# Mutating a minibinder against glutathione peroxidase

The target, glutathione peroxidase: MTEPETTPPVETVAAGDVPPDHLAINPRSPHFDAEKLRRGIGIRFKGVVRNNVEEYCISEGWVRVQAGRTTDRKGNPLTLKLTGPVEAWYEDLGENPPVAKI

The starting binder: SEEEVERFIQQFPPELREEARRYFRAMVILMAAKNPRIRRRYERTMRRLIRENFPDNPELWDRFFELAMRVAKKIVREAEEAAAQ

All structures here were predicted, and the binding outcomes were computed from them rather than measured.

1. What happened to predicted binding with Lys34Pro was that it went up. In a binder loop, Lys34 had made no lasting contact, whereas proline grazed target Arg38. Binder Ile29 and Ala32 gained backbone hydrogen bonds to that arginine, suggesting that the rigid proline helped by shaping the nearby chain. This variant became the working design.

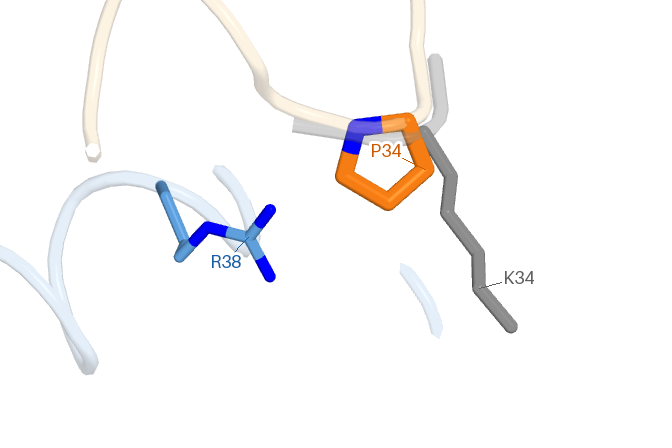
Lys34Pro beside target Arg38, with the old side chain gray, the new one orange and the target blue. Each close-up shows one of several predicted models, with close polar atoms joined by dashes; the text follows the consensus of the predictions, so the two can differ.

2. With Leu30Asn in place, predicted binding fell sharply. Leu30, on the binder's second helix, had nestled against target Phe32, Ala34, Leu37 and Arg38. The variant could not be placed reliably, but a polar amide probably suited this largely greasy patch poorly. Leucine stayed.

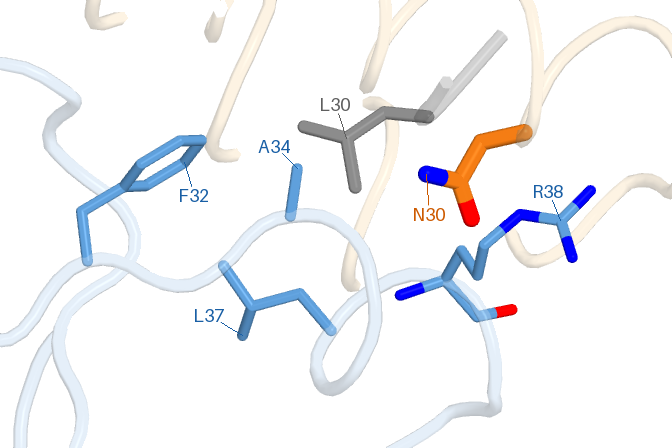
Leu30Asn laid onto the earlier pose, with target Phe32, Ala34, Leu37 and Arg38.

3. Consider Leu30Lys, which greatly worsened modelled binding and was dropped. Again no trustworthy arrangement of the complex emerged. Lysine has a long hydrocarbon stem, but taking leucine's place would presumably have pushed its positive tip into a nonpolar patch, close to target Arg38.

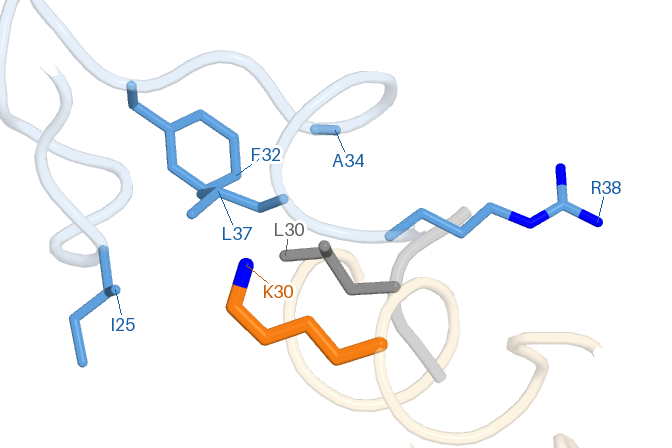
Leu30Lys among target Ile25, Phe32, Ala34, Leu37 and Arg38.

4. What Asn53Glu did to predicted binding was raise it. On the binder's third helix, Asn53 had hydrogen-bonded to target Asn26 and met target Arg28 through packing and a backbone hydrogen bond. Glutamate kept the bond to Asn26 and formed a salt bridge with Arg28, a pairing of opposite charges that likely explained the gain. The mutation joined the working design.

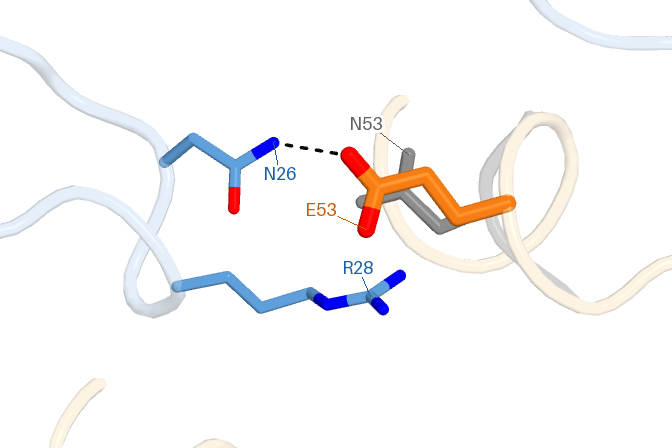
Asn53Glu with target Asn26 and Arg28, the old binder laid onto the new pose.

5. With Arg22Tyr+Arg41Glu in place, computed binding fell. Binder position 22 still rested on target Pro27, but position 41 lost its salt bridge to target Glu91, and binder Tyr23 lost a hydrogen bond to target Asn26. Reversing the charge near Glu91 may have been unfavorable, although the mutations' effects could not be separated. Neither was kept.

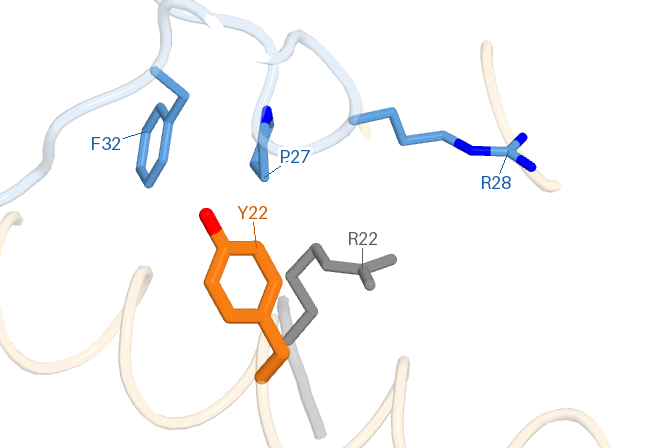
Arg22Tyr near target Pro27, Arg28 and Phe32.

6. Consider Arg41Trp, which left predicted binding about the same. This third-helix position traded its salt bridge with target Glu91 for nonpolar contact with target Ile25. Either the new packing made up for the loss or the bridge had been worth little. The working design retained arginine.

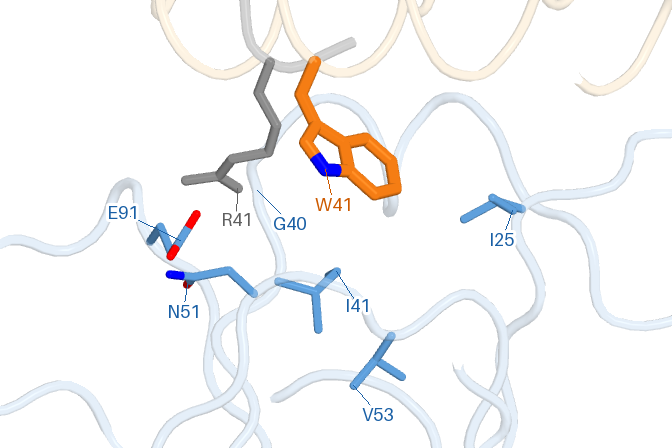
Arg41Trp with nearby target residues, including Ile25 and Glu91.

7. What happened to modelled binding with Tyr42Ile+Glu53Met was that it went down. Binder Tyr42 had leaned on target Leu37 and hydrogen-bonded to its backbone; isoleucine, lacking the hydroxyl, lay against target Arg38 instead. Methionine touched target Pro27 and Arg28 but gave up glutamate's hydrogen bond and salt bridge. Lost polar contacts at either site could have been responsible, and the pair was discarded.

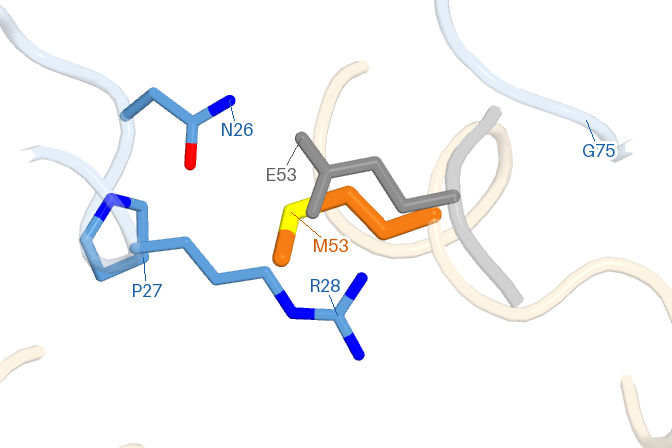
Glu53Met with target Asn26, Pro27, Arg28 and Gly75.

8. With Ala32Thr in place, predicted binding stayed roughly level. At the end of the binder's second helix, threonine kept alanine's backbone hydrogen bond to target Arg38 and added a side-chain bond. Losses elsewhere, including binder Ile29's backbone bond to Arg38 and binder Arg41's bridge to target Glu91, may have cancelled the benefit. Alanine remained.

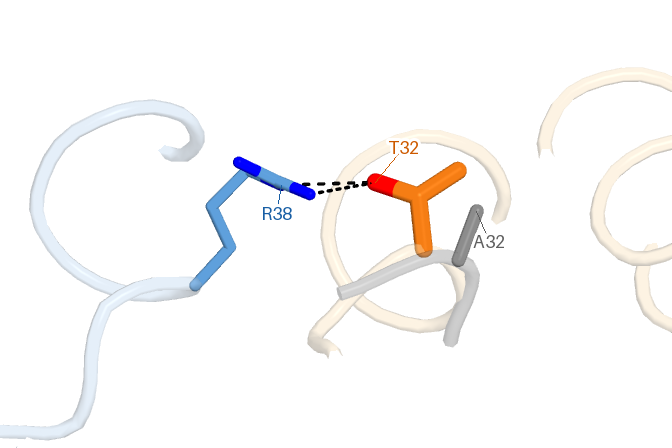
Ala32Thr beside target Arg38.

9. Consider Glu19Asp+Tyr23Phe, which improved computed binding. On the binder's second helix, the shorter aspartate preserved the salt bridge with target Arg28 and also packed against it. Phenylalanine gave up tyrosine's hydrogen bond to target Asn26 but kept its ring on Pro27 and Arg28. Farther away, binder Thr45 gained contact with target Gln66. A snugger fit around Arg28 was a plausible cause, though neither mutation could be credited alone. Both entered the working design.

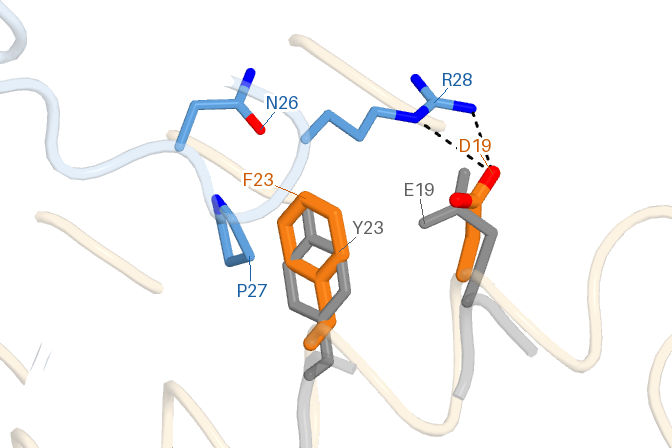
Glu19Asp+Tyr23Phe with target Asn26, Pro27 and Arg28.

10. What Leu49Pro did to predicted binding was lower it steeply. Binder Leu49 had covered target Ile25 and Asn26. Proline instead met target Pro27 and Arg28 as the binder shifted, and binder Arg22, Phe23 and Ala26 lost contacts with that same loop. Proline lacks the backbone amide hydrogen that a helix uses, so it probably distorted the third helix. Leucine was retained.

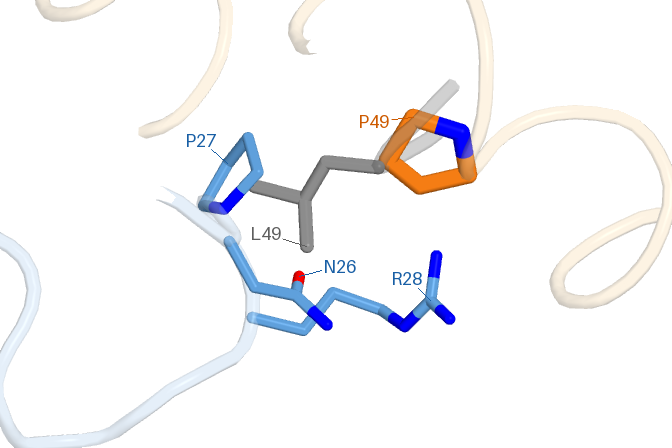
Leu49Pro with target Asn26, Pro27 and Arg28, the old binder laid onto the new pose.

11. With Glu52Pro+Pro55Arg in place, modelled binding fell a long way. Binder Glu52 had lain against target Pro77, near the like-charged target Glu54; proline contacted target Gly75 and Asn76 instead. In the following binder loop, position 55 only brushed the target before and after. Binder Thr45 and Arg51 also lost contacts. Proline may have disturbed the helix, but it was not tested alone, and neither mutation was kept.

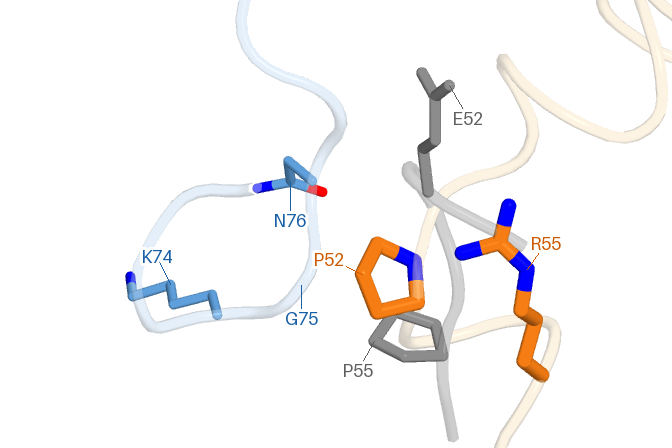
Glu52Pro+Pro55Arg with target Lys74, Gly75 and Asn76, the old binder laid onto the new pose.

12. Consider Ala33Asp, which made predicted binding far worse. In the binder loop, Ala33 had sat against target Arg38, whereas aspartate only skimmed Arg38 and Arg39, and binder Pro34 lost its packing there too. An acid beside arginines might look attractive, yet no salt bridge formed. The spot seemed to favor a small nonpolar group, and alanine stayed.

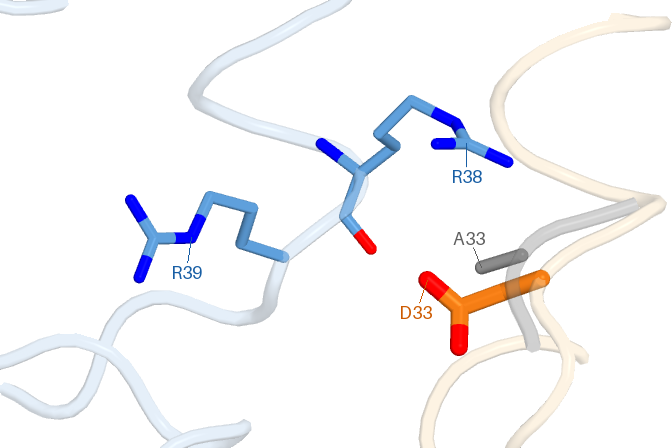
Ala33Asp beside target Arg38 and Arg39.

13. What happened to computed binding with Ile29Val was that it hardly moved. Valine, a carbon smaller, kept this second-helix position against target Ala34 but no longer reached target Arg38. That particular contact apparently contributed little. The working design kept isoleucine.

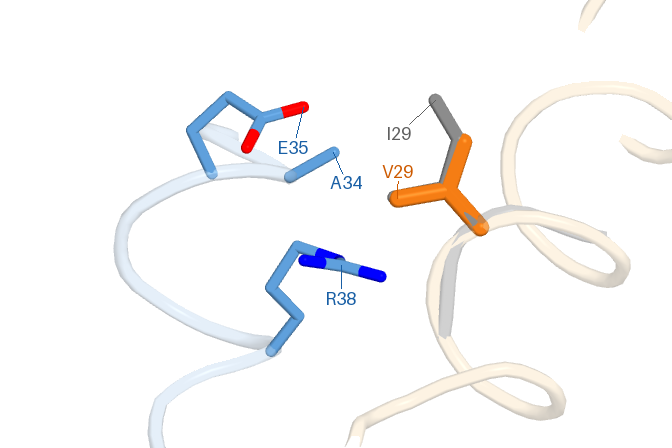
Ile29Val with target Ala34, Glu35 and Arg38.

14. With Ala32Leu+Glu53Leu in place, predicted binding fell. Binder Leu32 lay against target Arg38 without alanine's backbone hydrogen bond. Binder Leu53 made only glancing contact with target Asn26 and Arg28, where glutamate had supplied a hydrogen bond and a salt bridge. This fitted a preference for an acid at 53 without isolating it. Both mutations were dropped.

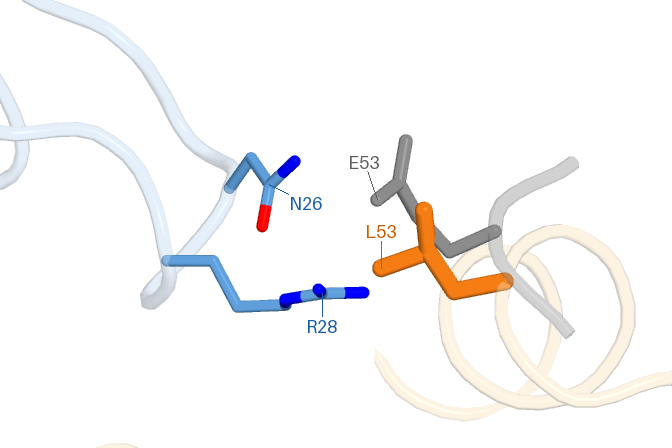
Glu53Leu beside target Asn26 and Arg28.

15. Consider Arg37His+Ile38Phe, which worsened modelled binding. Early in the binder's third helix, histidine lost arginine's salt bridge to target Glu91. Phenylalanine spread beyond isoleucine's contact with target Gly40 onto target Leu37 and Arg38, while binder Tyr42 lost its hydrogen bond to the Leu37 backbone. The missing charge or the added bulk could have been at fault, and neither mutation was carried forward.

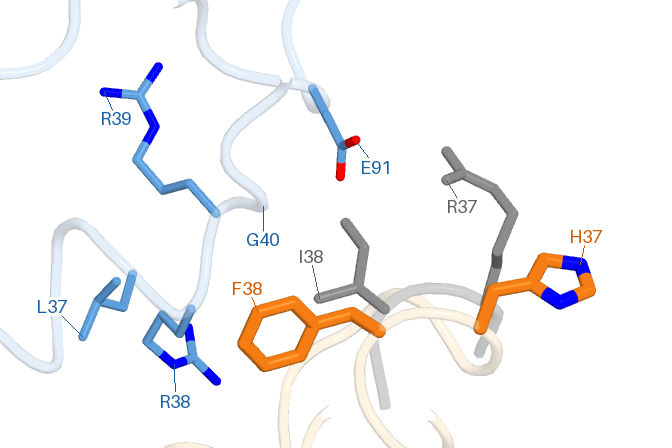
Arg37His+Ile38Phe with target Leu37, Arg38, Arg39, Gly40 and Glu91.

16. What Thr45Phe did to predicted binding was reduce it. Midway along the binder's third helix, Thr45 had engaged target Gln66 through packing and a backbone hydrogen bond. Phenylalanine settled on target Ile25 instead, and some binder contacts with target Arg38 and Glu91 disappeared. The large ring may have nudged the helix out of its fit. Threonine stayed.

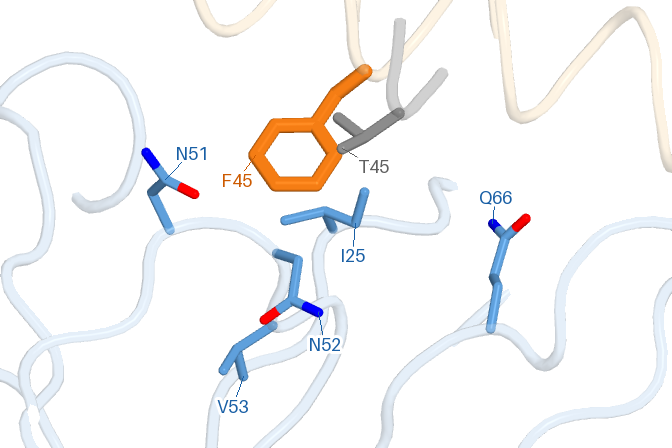
Thr45Phe with nearby target residues, including Ile25 and Gln66.

17. With Leu30Ile in place, computed binding fell sharply. Binder Leu30 had been touching target Leu37 and Arg38; isoleucine touched target Phe32, Ala34 and Leu37, while binder Ile29 and Pro34 also stopped packing against Arg38. The contacts did not fully explain so large a drop. Isoleucine branches closer to the backbone, so shape probably mattered here as well as greasiness. Leucine was kept.

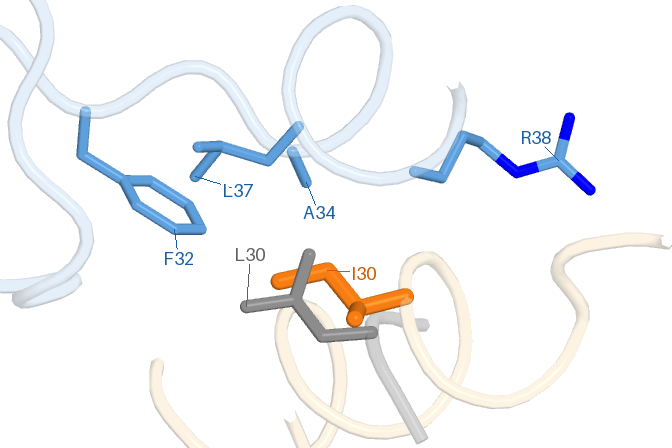
Leu30Ile among target Phe32, Ala34, Leu37 and Arg38.

18. Consider Glu53Ala, which weakened predicted binding. Alanine made a backbone hydrogen bond to target Arg28 but could not replace the salt bridge or the contacts with target Asn26. Made alone, this mutation supported the inference that the glutamate side chain itself was useful. The working design was unchanged.

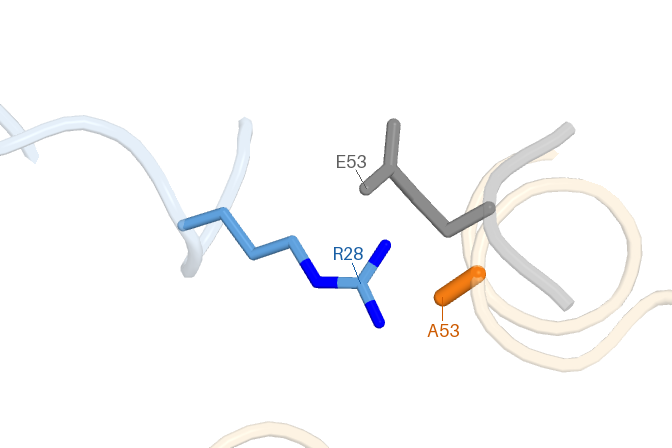
Glu53Ala beside target Arg28, the old binder laid onto the new pose.

The best design overall came from round 9 and carried Glu19Asp+Tyr23Phe+Lys34Pro+Asn53Glu. It was predicted to bind far better than the starting binder, with a confidently modelled interface.

Its sequence: SEEEVERFIQQFPPELREDARRFFRAMVILMAAPNPRIRRRYERTMRRLIREEFPDNPELWDRFFELAMRVAKKIVREAEEAAAQ

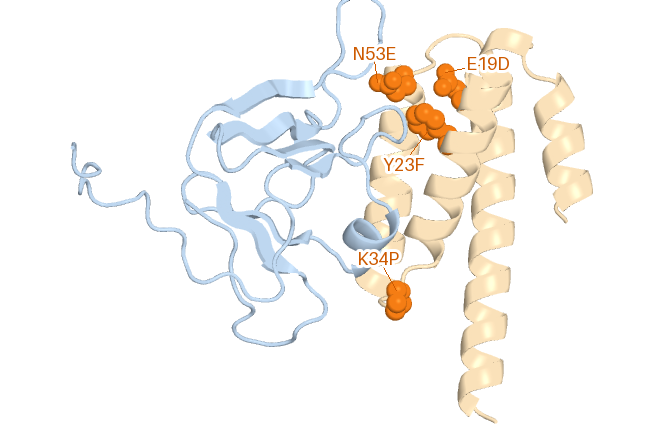
The final complex, with the target pale blue, the binder pale orange and the side chains that differ from the start as orange spheres.

The predictions favored a binder that held both the target's Ile25 to Arg28 loop and its helical patch around Leu37 and Arg38. At the loop, they favored acids facing target Arg28: binder Glu53 most clearly, and Asp19 in combination with Phe23. Binder Leu49 supplied nonpolar packing alongside. At the helical patch, they favored leucine specifically at binder position 30, a small alanine at 33 and proline at 34. Threonine was preferred to a bulky ring at binder position 45, while the case for binder Arg37, Ile38 and Tyr42 rested on paired mutations only. The binder tolerated Val29, Thr32 and Trp41 without gain.

The predictions argued against polar, charged or differently branched replacements for binder Leu30, an acid at 33, loss of the acid at 53, and proline within the third helix. Matching shape and well-placed charge appeared to count for more than added hydrophobic bulk.